# Reshaping a minibinder against a protein adenylyltransferase

A tryptophan sits on one helix of this protein adenylyltransferase, in a patch that also offers leucines, a valine, several charged side chains and a stretch of exposed backbone. A 63-residue minibinder was designed against that patch and then edited, each variant being built on the best design so far, the working design. All structures and binding outcomes here came from computation, not measurement.

Target sequence: MEESIRTRIDELLSVIRSFKDAERVRFIILYGSALRGEGWSDIDLAVYYDGTPDEAADFRLRVLCEVDEIFDVQIFQQLPLYVRVQVLRGEVIYCDSERFLHDIAWETVKEFDDFKHRFYDYIGMAPMR

Starting binder: GIDFEELAREAREVLEDPELEEEAREALMGFLKAYEAGLNLENFPEGLEKVRRVIAEWKARRQ

Predicted structure:
Amino acid sequence: MEESIRTRIDELLSVIRSFKDAERVRFIILYGSALRGEGWSDIDLAVYYDGTPDEAADFRLRVLCEVDEIFDVQIFQQLPLYVRVQVLRGEVIYCDSERFLHDIAWETVKEFDDFKHRFYDYIGMAPMR
Amino acid sequence: GIDFEELAREAREVLEDPELEEEAREALMGFLKAYEAGLNLENFPEGLEKVRRVIAEWKARRQ
């Protein structure tokens, strides 16, 4: 079961590799509800696409047009901050540079910590743990 | 399996050393930030190996 999900993801990776702009994809992370057991659910993937917001949105649509509808593909840079942190708790499917992934992860977590600090200062409460 | 809680404890101990090299300090701090945020540390095998190497080298110097 888990192996058949991996086979599906490998098929999606093959589609992406066939694109002229495949090198713009810096990482792909599997997140959301875990795909285990006997039933099929949506496969949630977040893609970091190195381009303008419009180029990334177009890329997302091209992928969705060519892969099984069980895939839910999102652009990492366009996700809300809280969701991006949840994505980074997932499993990396593809990454062209661990250094780049680390830098993005660090920036994301730092931004999230700064947001929590400013929010608590604004309302006069202690930061949550 | 990697015991990330133990690795985090060791990293915190090493970071108390004021003479720790800047590159080593950055590696340990990056690891701890990711650990404390609950990130999936298995996504960073090169970073984990560097953290383990930094800790091992530090311990060797202290003997």
């Amino acid at each position: 079961m888990e192996e058949s999900i991996r086979t599906r993801i490998d098929e999606l990776l093959s589609v992406i590799r066939s694109f002229k702009d495949a090198e713009r994809v810096r990482f792909i992370i599997l997140y959301g509800s875990a795909l285990r057991g006997e039933g099929w659910s949506d496969i949630d993937l977040a893609v970091y696409y190195d381009g303008t917001p419009d180029e990334a949105a177009d890329f997302r649509l091209r992928v969705l047009c060519e892969v099984d509808e069980i895939f839910d593909v999102q652009i990492f840079q366009q996700l809300p901050l809280y969701v991006r942190v949840q994505v980074l708790r997932g499993e990396v499917i593809y990454c062209d540079s661990e250094r780049f992934l680390h830098d993005i992860a660090w920036e994301t977590v730092k931004e999230f910590d700064d947001f929590k600090h400013r929010f608590y200062d604004y309302i006069g409460m202690a930061p949550m743990r | 399996g990697i015991d990330f809680e133990e690795l985090a404890r060791e990293a915190r101990e090493v970071l108390e050393d004021p003479e720790l090299e800047e590159e080593a300090r950055e590696a340990l701090m990056g690891f701890l930030k990711a650990y404390e945020a609950g990130l999936n540390l298995e996504n960073f095998p090169e970073g984990l190996e560097k953290v383990r190497r930094v800790i091992a080298e530090w311990k060797a110097r202290r003997q």

In the starting model, the binder's second helix lay against target W106, V109 and D113. The following loop ran along target L88 through V92, and the start of the third helix met target E98.

## N40->D

Binder N40 shared a backbone hydrogen bond with target L88, packed against R89 and hydrogen bonded to the backbone of G90. With N40->D, predicted binding went down.

No reliable pose emerged. Aspartate has nearly the shape of asparagine but lacks its donor NH2, so it probably could not serve the target backbone in the same way.

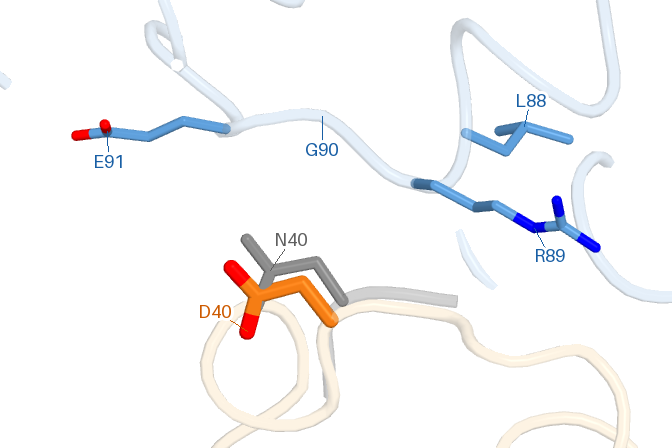
N40->D beside target L88, R89, G90 and E91, with the old side chain in gray, the new one in orange and the target's residues in blue. Each close-up shows one of several predicted models, with close polar atoms joined by dashes; the text counts only contacts that most of the models share.

## N43->S

Binder N43 hydrogen bonded to the backbone of target G90 and V92 and packed on V92. The binder with N43->S was a weaker predicted hit than the working design.

Its placement was uncertain. Serine may be too short to reach both backbone sites.

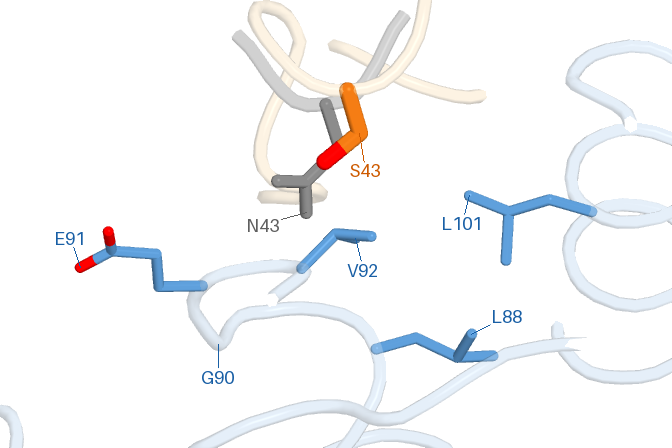
N43->S near target G90, E91 and V92.

## L39->D/N43->W

Binder L39 rested on target L88 and V109, while N43 held the G90 and V92 backbone. The L39->D/N43->W variant showed far poorer modelled binding.

The model found no convincing complex. A charge against hydrophobic residues and a bulky ring in place of an amide could each be responsible.

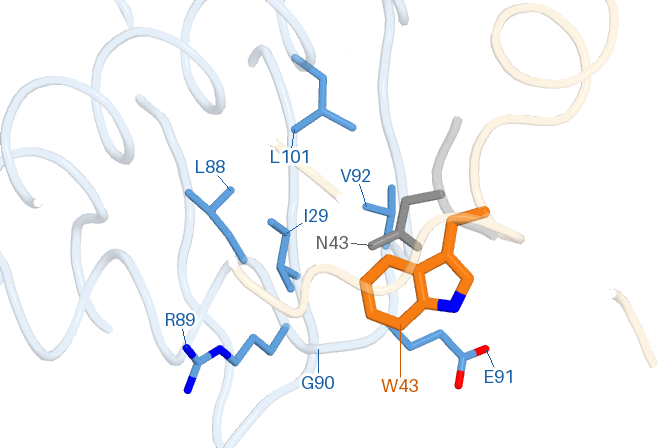
N43->W laid onto the earlier design's pose, near target L88, G90, E91 and V92.

## P45->G

Binder P45, at the start of the third helix, only grazed target E98. Following P45->G, the complex was predicted to be less stable.

The pose became uncertain, which so faint a contact does not explain. Proline restricts the backbone, and glycine may have loosened the turn into the helix.

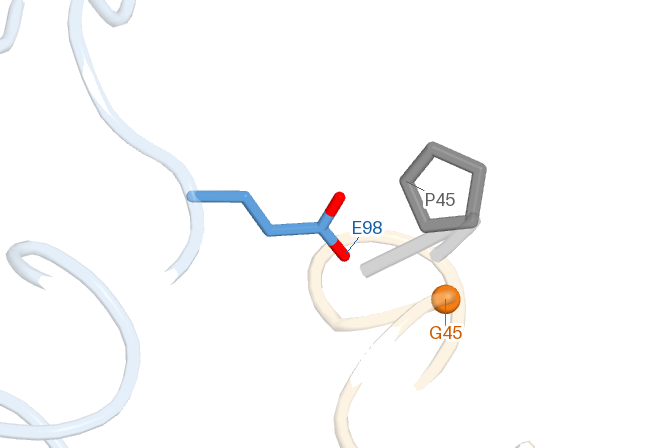
P45->G beside target E98.

## N43->Q

This substitution added a methylene to the binder amide that bonded to target G90 and V92. N43->Q presumably made the binder far superior in binding, and the variant became the working design.

Q43 kept the backbone hydrogen bonds and packed on E91 as well as V92. Elsewhere, binder A34 gained target W106, F44 gained A105, and K33 traded packing on W106 for packing on D113. Target E98 lost its contact with F44 and its hydrogen bond to the E46 backbone. The longer side chain may have let the binder settle better without giving up its hold on the target backbone.

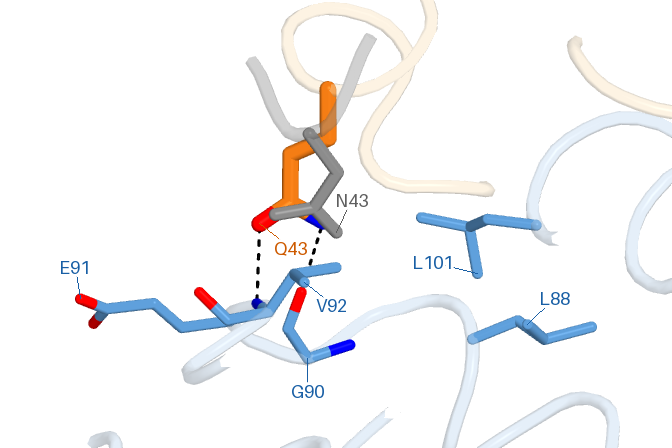
N43->Q among target L88, G90, E91, V92 and L101.

## K33->M/F44->D

Binder K33 formed a salt bridge with target D113, and F44 nestled among L101, H102, A105 and W106. The binder with K33->M/F44->D was predicted to underperform the working design by a wide margin.

It had no dependable pose. The pair removed a charge partner and put a carboxylate into a largely nonpolar patch, and either could have been costly.

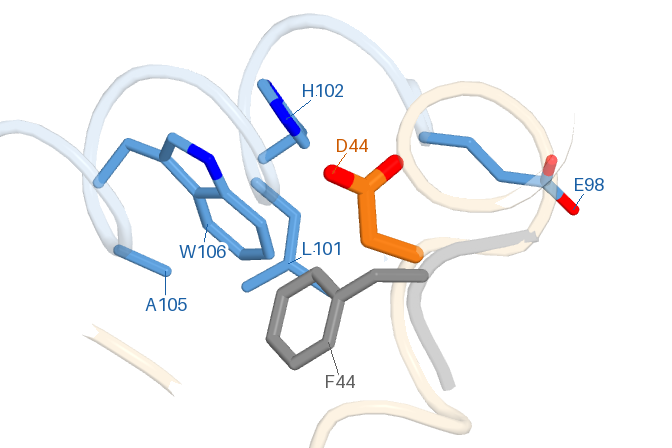
F44->D laid onto the earlier design's pose, among target L101, H102, A105 and W106.

## Q43->Y

Binder Q43 combined packing on target E91 and V92 with hydrogen bonds to the G90 and V92 backbone. Q43->Y sent predicted binding sharply downward.

Tyrosine kept the packing but lost the hydrogen bonds. Taken with serine and glutamine, this suggests that the position needs an amide with enough reach.

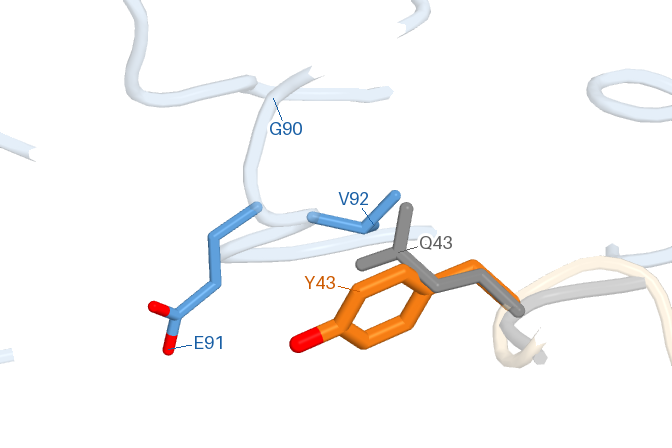
Q43->Y beside target G90, E91 and V92.

## G47->A/L48->I

In the binder's third helix, G47 just brushed target H102, and L48 had no consistent target contact. G47->A/L48->I gave a stronger predicted hit, and both substitutions were carried forward.

A47 packed on target W106, while I48 stayed off the interface. Alanine adds a methyl group and favors a helix more than glycine does. That is a plausible explanation, but neither substitution was tried alone.

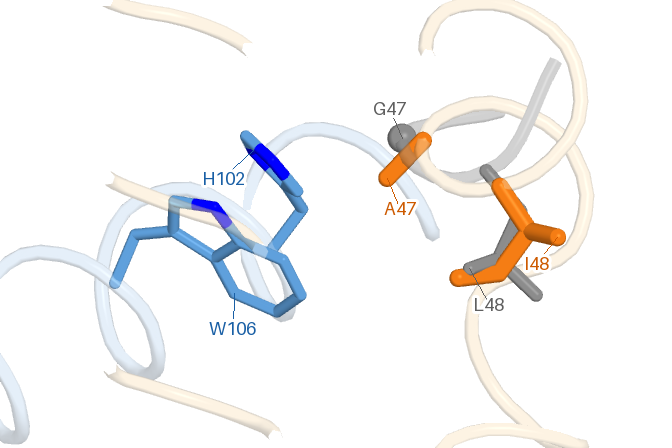
G47->A/L48->I with target H102 and W106.

## A37->W/P45->N

Binder A37 packed on target V109 and hydrogen bonded through its backbone to R89, while P45 now leaned on E98. The A37->W/P45->N variant showed much poorer computed binding.

The binder shifted, neither new residue held a steady contact, and the salt bridge from K33 to target D113 disappeared. Tryptophan may not fit where alanine did, though losing the proline could also have contributed.

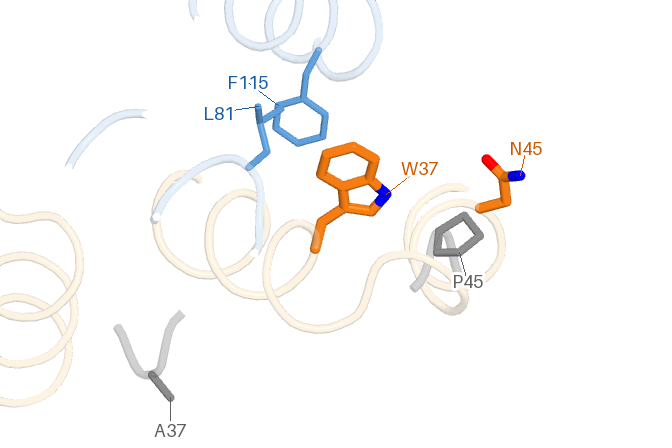
A37->W/P45->N with the old binder laid onto the new pose, showing target L81 and F115.

## A37->F/P45->M

The same binder positions changed again, A37 beside target R89 and V109, and P45 beside E98. After A37->F/P45->M, the modelled complex was far less stable.

No clear pose was found. Crowding at 37 is again plausible, and again inseparable from the loss of proline.

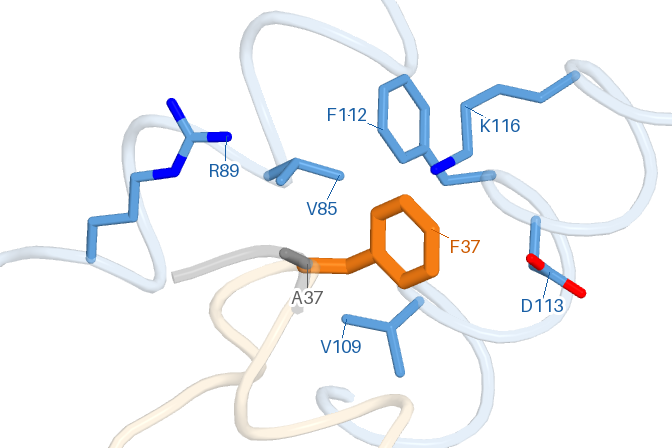
A37->F laid onto the earlier design's pose, near target V85, R89, V109, F112 and D113.

## G38->A

Binder G38, in the loop after the second helix, made only glancing contact with target R89. G38->A presumably left the binder inferior to the working design in binding.

A38 packed on R89, so the contacts do not explain the decline. Glycines at helix ends often adopt backbone angles that strain alanine, which may apply here.

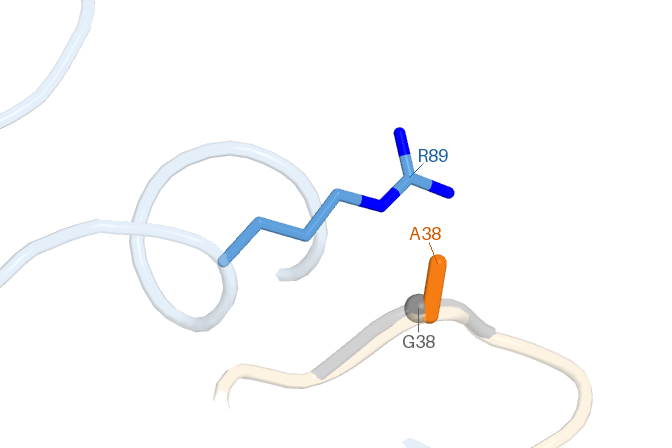
G38->A beside target R89.

## N40->L/P45->H

Binder N40 gripped the target from L88 to G90, and P45 packed on E98. The binder with N40->L/P45->H was predicted to underperform the working design.

L40 merely skimmed target L88 through E91, without the hydrogen bonds. H45 bonded to E98 through backbone and side chain, and A47 gained target H102, but Q43 lost E91. The gains apparently did not offset the missing amide, the missing proline, or both.

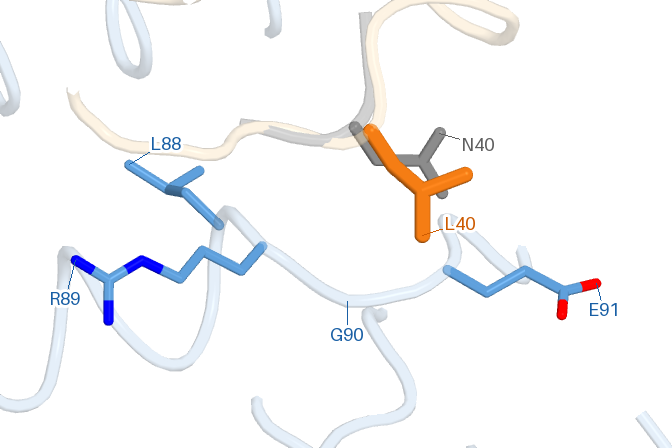
N40->L beside target L88, R89, G90 and E91.

## F31->Y/E46->R

Binder F31 lightly touched target W106. E46 packed on target E98 and again bonded to it through the backbone, placing like charges close together. With F31->Y/E46->R, predicted binding stayed about level, and the working design was kept.

Y31 remained peripheral, and R46 formed a salt bridge with E98. That bridge may only have compensated for the lost packing and backbone bond.

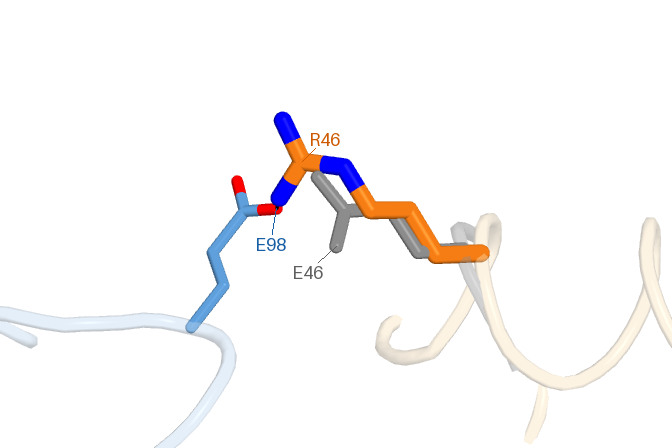
E46->R beside target E98.

## K59->R

Binder K59, late in the third helix, had no lasting contact with the target. K59->R was a comparable predicted hit and was not adopted.

Arginine also stayed clear of the target, so little change is unsurprising for a swap that preserves charge.

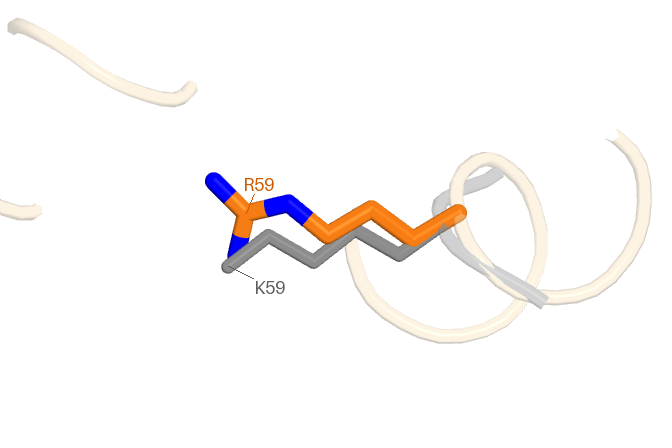
K59->R, with no target residue close enough to be drawn.

## L39->F

Binder L39 lay against target L88 and V109. The L39->F variant showed poorer predicted binding.

F39 kept those partners and reached V85 and A105, while target V109 lost binder A37 and gained K33. The ring touched more of the target, but may have pushed the neighboring helix out of its preferred fit.

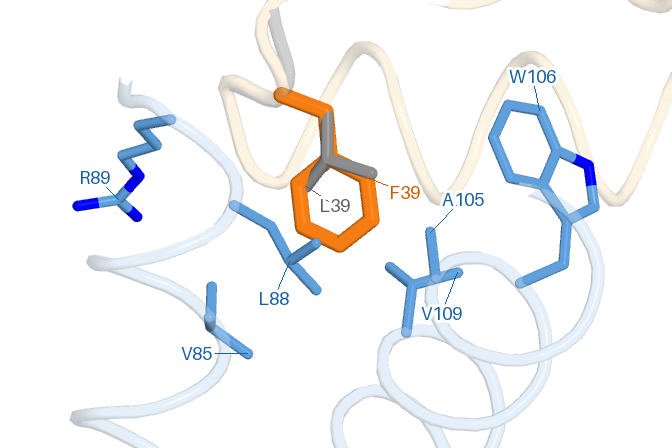
L39->F among target V85, L88, A105 and V109.

## A34->D/E46->K

Binder A34 packed on target W106, and E46 sat against E98. Following A34->D/E46->K, the complex was expected to be much less stable.

The pose could not be trusted. Since a positive charge at 46 had been tolerated in the arginine variant, aspartate against the tryptophan is the likelier cause, though it was not isolated.

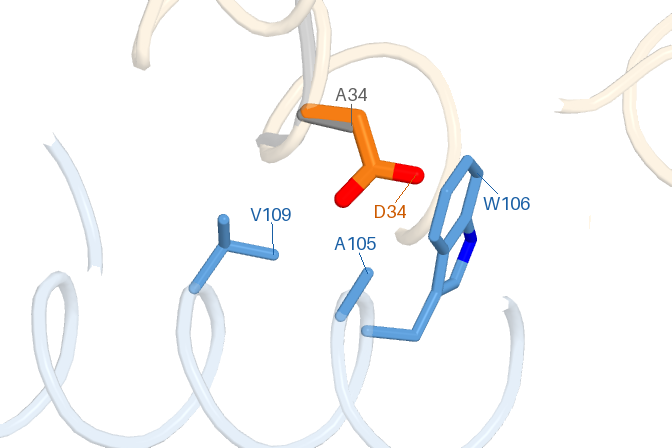
A34->D laid onto the earlier design's pose, near target A105, W106 and V109.

## A37->G/N40->Y

Binder A37 contacted target R89 and V109, and N40 bonded to L88 and G90. The binder with A37->G/N40->Y fell far short of the working design in predicted binding.

No reliable pose emerged. Glycine removes a packing methyl and can weaken a helix, while tyrosine replaces the amide with a large ring, so either may have mattered.

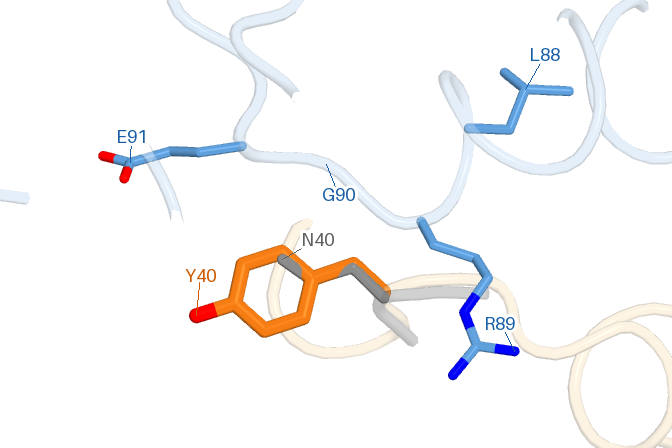
N40->Y laid out beside target L88, R89, G90 and E91.

## What this target wants from a binder

The best design carried N43->Q/G47->A/L48->I. It was predicted to bind far better than the start, with a confidently modelled interface.

Final binder: GIDFEELAREAREVLEDPELEEEAREALMGFLKAYEAGLNLEQFPEAIEKVRRVIAEWKARRQ

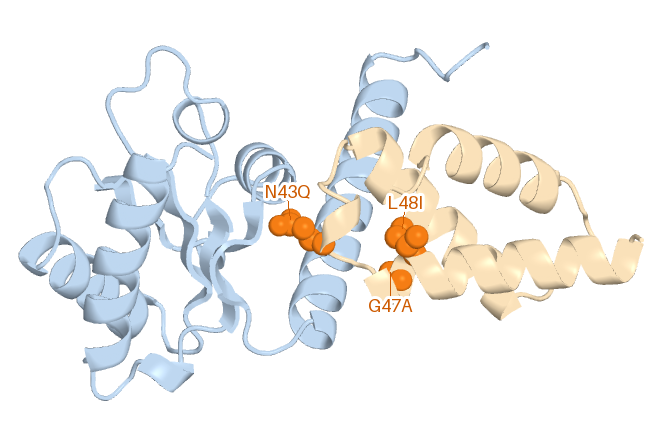
The final complex, with the target in pale blue, the binder in pale orange and the side chains that differ from the start as orange spheres.

The predictions favor amides facing the target backbone from L88 to V92, with asparagine at binder position 40 and glutamine at 43. The glutamine was the only substitution that improved predicted binding on its own.

Along the target helix spanning L101 to V109, they favor closely fitted nonpolar side chains: leucine at binder 39, phenylalanine at 44, and alanines at 34, 37 and 47, with K33 pairing with target D113 at the edge. Apart from L39, the evidence for these comes from modelled contacts and paired substitutions. Binder G38 and P45 seem worth keeping, probably for backbone shape, while positions 31, 46 and 59 tolerated some change.

The models argue against acidic residues on the nonpolar patch, aromatic rings at binder 37, 39, 40 or 43, and losing either amide. Extra contacts alone did not ensure better predicted binding.